Substitutions in a Minibinder Against FlgF

The target was the flagellar basal-body rod protein FlgF from Hyphomicrobiales.

Target sequence: MENALLIGLSRQVALARELDVIANNMANVGTNGFKARSARFNEFIMPVAKADAFKPSDRPLSYVIDNGTPIDLSQGTIEQTGNPLDVALKGDNYLVVQTPSGERYTRAGSLTVDRQGRLVTQTGLPVMGDSGPITFGSSEYAMRIAADGTVSSDQGTRGKLRQVRFADPTKLVSEGTNLFSATAAAQPAGPEARLEPGAVERSNVKAVVELTRLMEVQRNYQSVANMISKSDELRSRAITRLADQQA

Starting binder sequence: DDEEAEEVRALAKQFSIEELERLIEMLEEIYERVEENDNDNNEEAKELLKELLEIVIEALKKKEKE

The predicted pose of the binder on its target:
């Protein structure tokens, strides 16, 4: 009875985590380059309360709850914007950005120029070229990005966007909305790498998929809540019997 | 987008009155989270959530009249 209750409570925590993942996906439907996450509900239901010496599936709960969230890396819809600093990456390539914690990788190609003249993401992170950050002078205009990744202005070429790929992209770790870090070395995308200027890659979140997942979570949550309520009723009846015996 | 809306309507027909009521509550909670963190490109998420709420509420009303 206590082991079943602990399993039921662990399932509710996993369901609450899955709801948070779904909510985050829906919140990012408009976030360019966003890749939908999913929670691994089955991994969470591995019980932490099993004390059997033969339990080969006893796993730490933190692995299921923490950063092990799978990511759907499929390409989102490419939308034409007409903005000369917007780019959509083709294939499985990533742009490189600089953060205080080191280099990170992104599919988000909505780029702009900051007050220091640096080519940056919408969140202000410098975008890396093959020779380092790309910078424009204060009087430059007509900035654009070509299909080969060449970045230029009215005054000429300023650099070429660095594009990378990964031999095993399933080992990428999400770091926030649309940034990834890698445990394996990034590989250059090669000289034939192409991108689509004047376009962005949309989020790959699908409303129907997320709604389906939400309804499945709700059905499972209700089943677990009923099991917990029945366990509480059994305890309450046992306590009442003990109190009645004190007459 | 019209195709996705029709897929959502078809999906909503599969759920009970109680499930639709709970789905509305969860979608409203998600909407509140999006509003509280509104400093980026959240307007598309808010419009999607409003559209989903409308579809689910309409499905609930249809089931209550059946």
């Amino acid at each position: 009875m206590e082991n079943a209750l602990l399993i039921g409570l662990s399932r509710q925590v996993a369901l609450a985590r899955e709801l948070d993942v779904i909510a985050n996906n829906m919140a990012n439907v408009g976030t360019n380059g966003f890749k939908a996450r999913s929670a691994r509900f089955n991994e969470f239901i591995m019980p932490v309360a099993k004390a059997d010496a033969f339990k080969p599936s006893d796993r730490p709960l933190s692995y299921v709850i923490d950063n092990g969230t799978p990511i759907d890396l499929s390409q989102g819809t490419i939308e034409q914007t007409g903005n000369p600093l917007d780019v959509a990456l083709k294939g499985d390539n990533y742009l490189v950005v600089q953060t205080p914690s080191g280099e990170r990788y992104t599919r988000a190609g909505s780029l702009t120029v900051d007050r220091q003249g640096r080519l940056v993401t919408q969140t202000g992170l410098p975008v890396m070229g093959d020779s380092g950050p790309i910078t424009f002078g204060s009087s430059e205009y007509a900035m654009r990005i070509a299909a080969d990744g060449t970045v230029s202005s009215d005054q000429g070429t300023r650099g070429k966007l660095r594009q990378v790929r990964f031999a095993d992209p399933t080992k990428l770790v999400s770091e926030g909305t649309n940034l990834f870090s890698a445990t394996a070395a990034a590989q250059p995308a090669g000289p034939e790498a192409r991108l689509e200027p004047g376009a962005v890659e949309r989020s790959n979140v699908k409303a129907v998929v997320e709604l389906t997942r939400l309804m499945e979570v709700q059905r499972n949550y209700q089943s677990v809540a009923n099991m917990i309520s029945k366990s509480d009723e059994l305890r309450s009846r046992a306590i009442t019997r003990l109190a009645d015996q004190q007459a | 987008d019209d195709e996705e809306a029709e897929e959502v309507r078809a999906l909503a027909k599969q759920f009970s009155i109680e499930e639709l009521e709970r789905l509305i509550e969860m979608l409203e909670e998600i909407y509140e989270r999006v509003e509280e963190n509104d400093n980026d490109n959240n307007e598309e998420a808010k419009e999607l959530l409003k559209e989903l709420l409308e579809i689910v509420i309409e499905a609930l009303k249809k089931k209550e009249k059946e």

All structures and binding outcomes here were computed, and none was measured in an experiment.

1. The first design combined F15->Y, R22->Q and N37->M. The binder's loop residue F15 had packed against target M215 and R219, and R22, in helix 2, against target Q218; N37, in a loop, had no stable contact. Relative to the starting baseline, the substitutions made a better predicted binder, which became the baseline. Y15 and Q22 kept the same partners, while M37 reached target A23 and N24. This added nonpolar packing may have helped, but no substitution was tested alone.

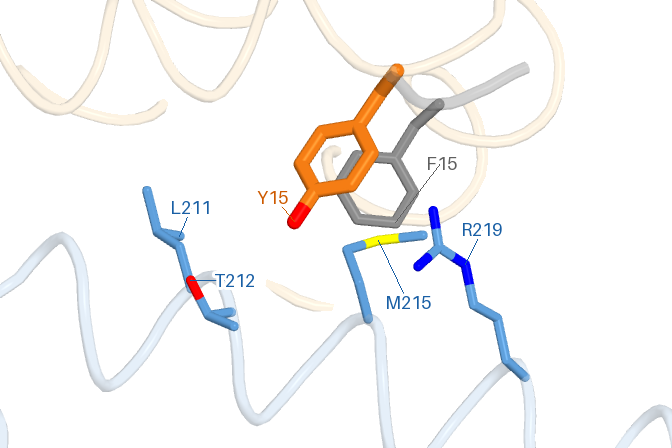
F15->Y beside target L211, T212, M215 and R219, with the old side chain gray, the new one orange and target residues blue. Each close-up shows one of several predicted models, with close polar atoms joined by dashes; the description keeps to bonds found in a majority of the models.

2. V8->Y enlarged a helix 1 residue that had rested on target L211. The substitution was predicted to reduce affinity. Tyrosine lay against target A207 and V208 instead, and binder E4 lost its hold on A207. The ring was probably too bulky for valine's place.

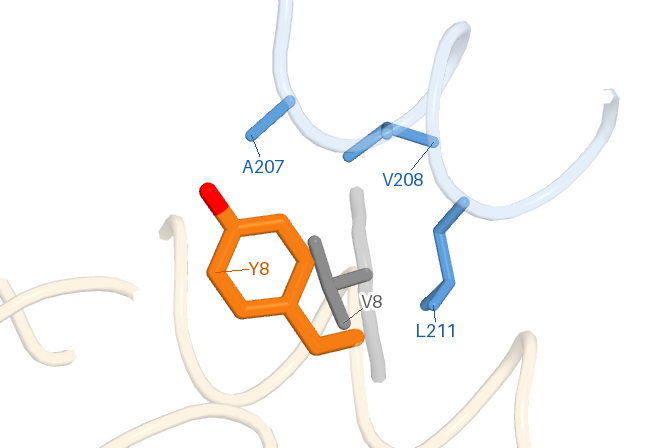
V8->Y with target A207, V208 and L211.

3. I30->V shortened a helix 2 residue that had touched target L19, I22, A23 and L214. Introducing it left predicted affinity essentially unchanged, and the baseline stood. Valine retained only A23, suggesting that isoleucine's full reach was dispensable.

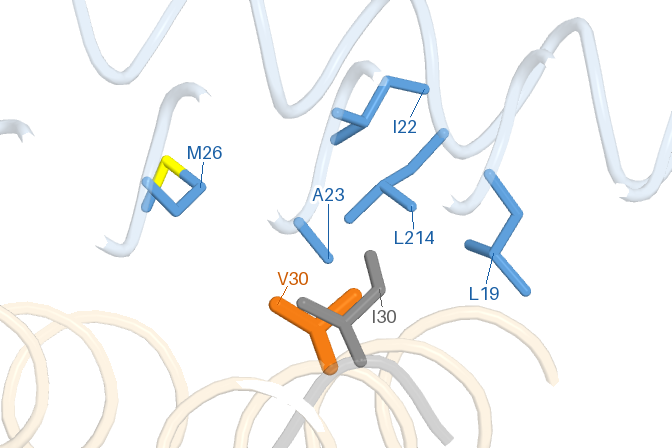
I30->V with target L19, I22, A23, M26 and L214.

4. I30->W placed a large aromatic ring in that same hydrophobic patch. The model indicated greatly impaired binding. Tryptophan exchanged target L19 for target M26, while binder L27 lost target L211 and binder R33 lost its hydrogen bond to the backbone of target A16. The ring apparently displaced neighboring contacts.

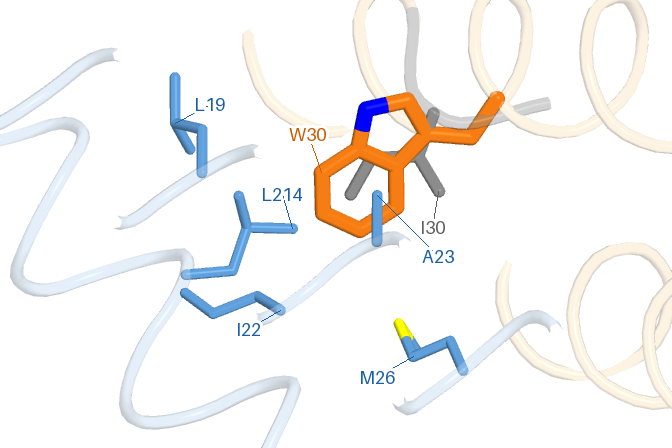
I30->W with target L19, I22, A23, M26 and L214.

5. This design joined E4->Q, L23->M and I30->V. In helix 1, E4 had touched target A207 and hydrogen-bonded to its backbone; in helix 2, L23 had contacted target L211, L214 and M215, and I30 its hydrophobic patch. Predicted recognition of the target was intact but no better, so the baseline remained. Q4 kept the hydrogen bond, binder M23 kept L211 and M215, and V30 touched only target A23. Similar side chains seemed to preserve enough of the fit.

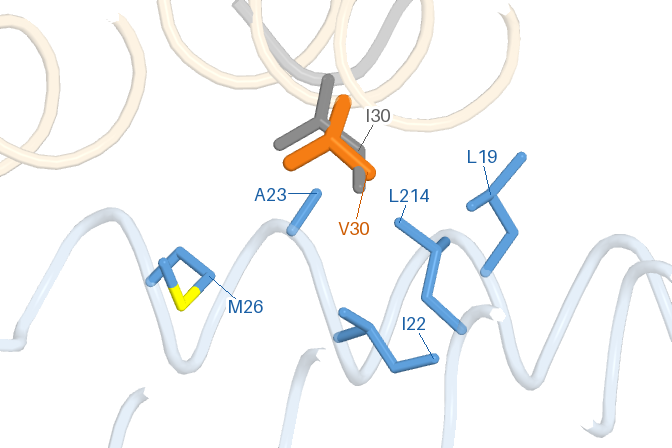
I30->V with target L19, I22, A23, M26 and L214.

6. V34->I, M37->L and A45->W were made together. V34, in helix 2, had contacted target A23 and A27; M37, target A23 and N24; and A45, in helix 3, target A27. The design was expected to grip about as tightly as the baseline and was not kept. I34 added target M26, L37 only grazed A27, and W45 still lay on A27. Gains and losses may have canceled.

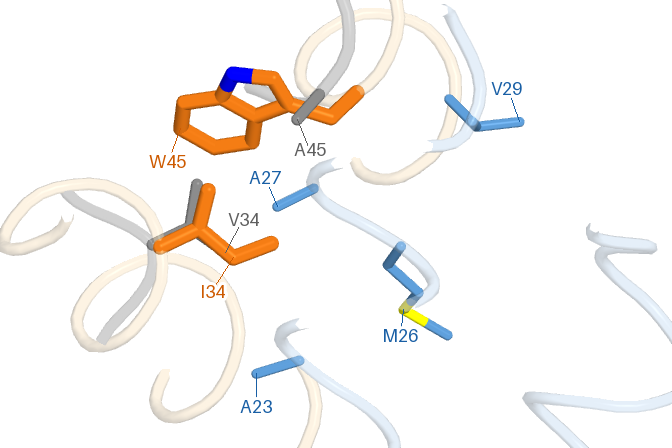
V34->I and A45->W with target A23, M26, A27 and V29.

7. L23->V shortened the binder leucine that had spanned target L211, L214 and M215. Relative to the baseline, it made a poorer predicted binder. Valine reached only M215. Since methionine had been tolerated in design 5, this position probably needed a longer nonpolar side chain.

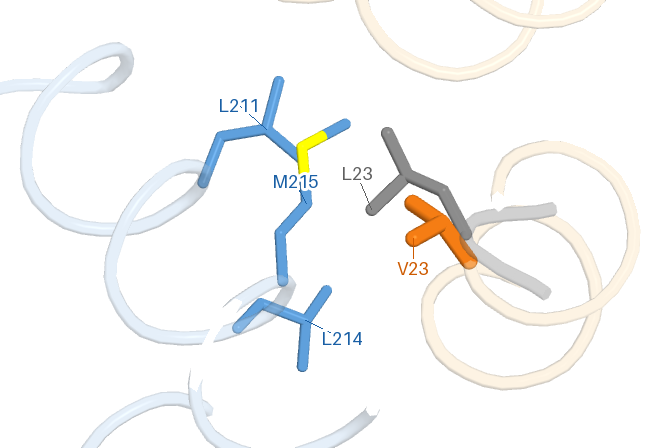
L23->V with target L211, L214 and M215.

8. A45->G removed the binder methyl group that had rested on target A27. The substitution was predicted to enhance affinity, and this design became the baseline. Glycine only brushed target M26 and V29, but binder N42 now met A27 and binder M26 met target V217. The chains may have settled differently, although simple relief of crowding was doubtful, because tryptophan had been accommodated here in design 6.

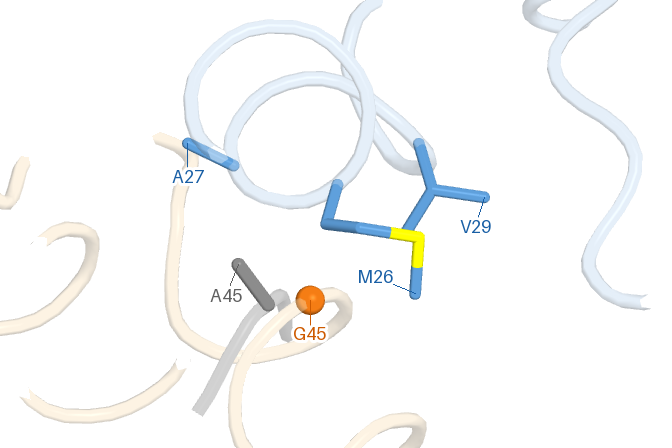
A45->G with target M26, A27 and V29.

9. L52->I altered a helix 3 residue that had contacted target A207 and L211. Its introduction left computed affinity about the same, and leucine was retained. Isoleucine lost A207 but kept L211, which binder L11 now also touched, perhaps compensating.

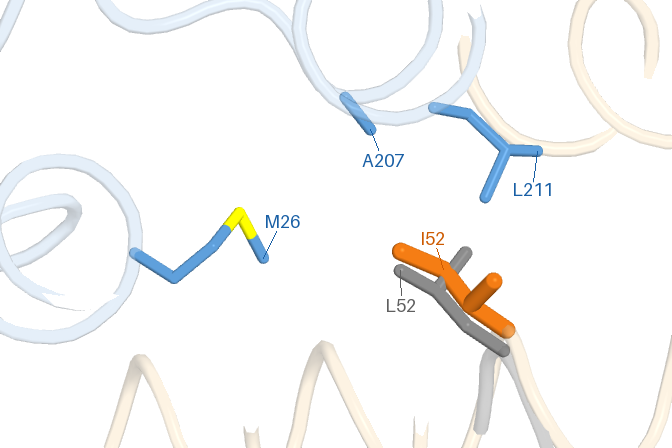
L52->I with target M26, A207 and L211.

10. I30->V was tried on the G45 baseline, where isoleucine still touched target L19, I22, A23 and L214. The model indicated essentially unaltered binding, and the baseline stood. Valine held I22 and A23, again suggesting that a smaller branched side chain sufficed.

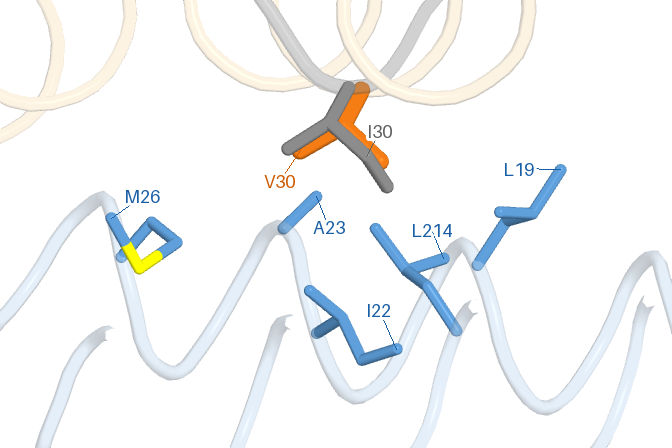
I30->V with target L19, I22, A23, M26 and L214.

11. This design combined E4->Q with E21->K and M26->L in helix 2. E4 had bonded to target A207, E21 had no lasting contact, and binder M26 had lain against target L214, V217 and Q218. Predicted recognition was comparable to the baseline's, and none was carried forward. Q4 kept the hydrogen bond, K21 stayed clear of the target, and L26 lost only V217, so the main interactions apparently survived.

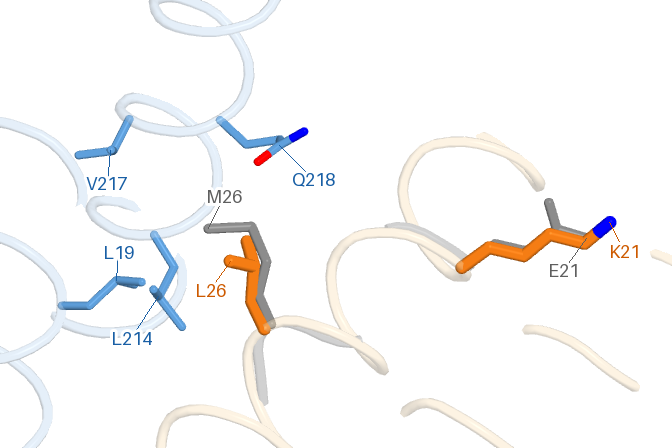
M26->L and E21->K with target L19, L214, V217 and Q218.

12. E7->I, E19->R and L49->M changed one residue in each helix. E7 had touched target V208, E19 had contacted target M215 and formed a salt bridge with R219, and L49 had touched target M26. The design was expected to grip more loosely than the baseline. I7 and M49 kept their partners, but R19 had only a backbone hydrogen bond with target Q218. Reversing the charge opposite R219 was a plausible, though unisolated, cause.

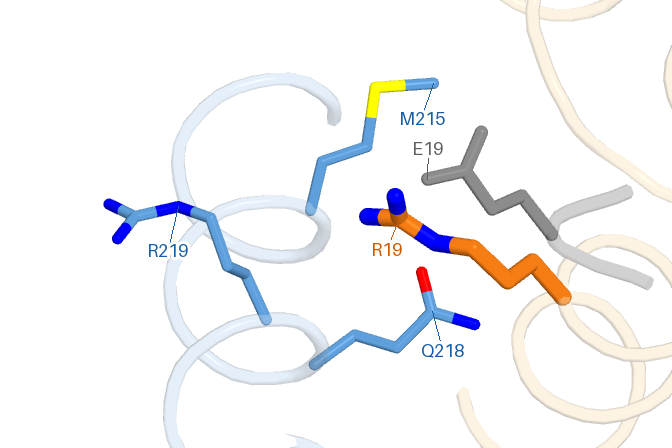
E19->R with target M215, Q218 and R219.

13. E19->Y, L23->A and R33->E all fell in helix 2. E19 had paired with target R219, and L23 had spanned target L211, L214 and M215. R33 had formed a salt bridge with target D20, bonded to the A16 backbone and touched target L19 and A23. Together the substitutions made a far poorer predicted binder. Y19 met only Q218, the new alanine only M215, and E33 brought its negative charge near D20. Two lost salt bridges, repulsion and thinner packing could all have contributed.

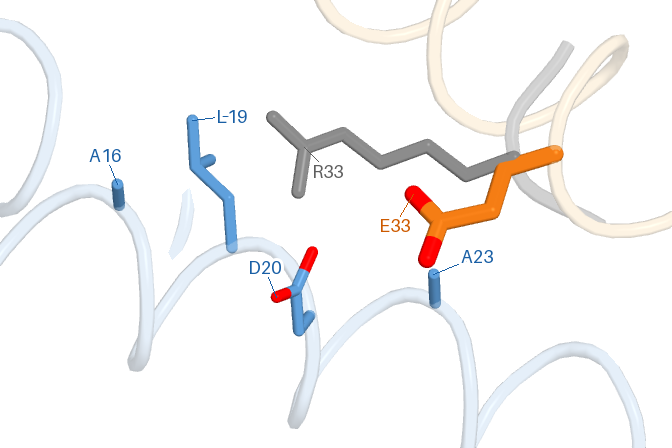
R33->E with target A16, L19, D20 and A23.

14. L48->I changed a helix 3 residue lying against target M26 and V29. It was predicted to reduce affinity. Isoleucine kept both partners, although binder L52 lost target L211. The contacts offered little explanation; branching nearer the backbone may have suited the helix less well.

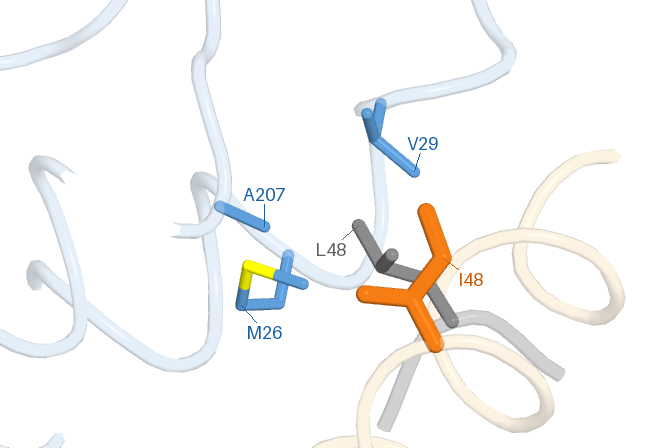
L48->I with target M26, V29 and A207.

15. E4->M replaced the binder glutamate that had touched target A207 and bonded to its backbone. Introducing it left predicted affinity about the same, and the baseline remained. Methionine kept the packing without the hydrogen bond, which therefore seemed dispensable.

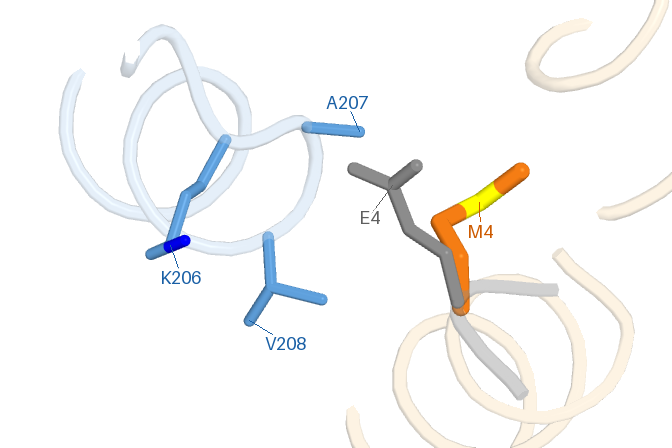
E4->M with target K206, A207 and V208.

16. E4->R reversed the charge at that same contact with target A207. The model indicated roughly unaltered binding, and glutamate was retained. Arginine also packed on A207 without the hydrogen bond, suggesting that charge mattered little here.

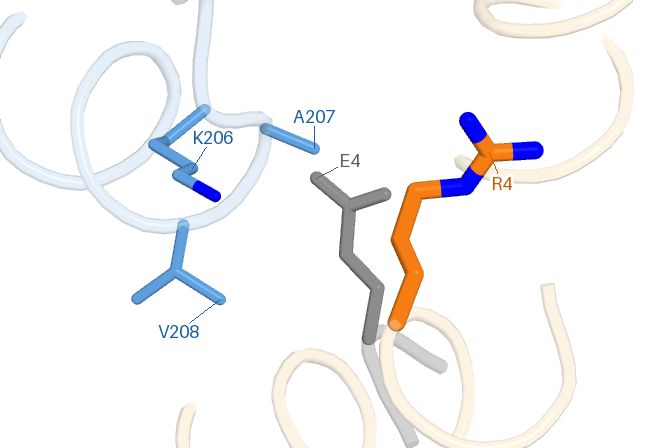
E4->R with target K206, A207 and V208.

The best design was design 8, carrying F15->Y, R22->Q, N37->M and A45->G. It was predicted to bind far better than the starting binder, with a confidently modelled interface.

Final binder sequence: DDEEAEEVRALAKQYSIEELEQLIEMLEEIYERVEEMDNDNNEEGKELLKELLEIVIEALKKKEKE

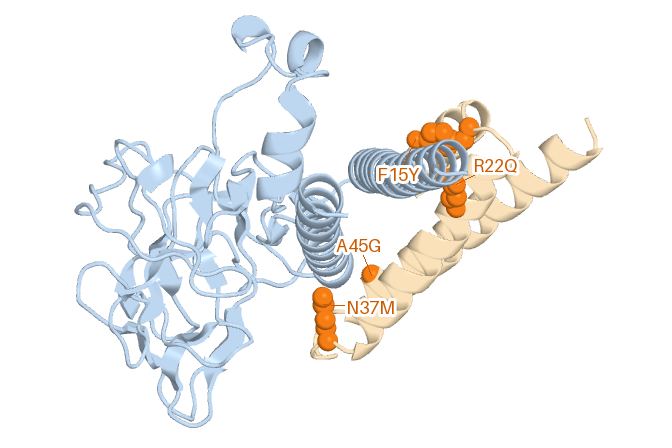
The final complex, with the target pale blue, the binder pale orange and side chains that differ from the start as orange spheres.

Against FlgF, the predictions favored a nonpolar binder face flanked by complementary charges. Binder V8, L23, M26, L27 and L52 covered the target helix running from A207 to Q218, while I30, V34, M37, L48 and L49 covered target L19 to V29. Position 23 favored a long nonpolar side chain, position 30 isoleucine or valine, position 48 leucine and position 45 glycine. Y15, Q22 and M37 were favored as a group, whereas position 4 accepted varied chemistry.

The predictions also supported keeping E19 opposite target R219 and R33 opposite target D20, although both were changed only in combinations; the salt bridge from binder E44 to target R202 went untested. They disfavored large aromatic rings at positions 8 and 30, short side chains at 23, isoleucine at 48, and designs that put a like charge opposite target D20 or R219.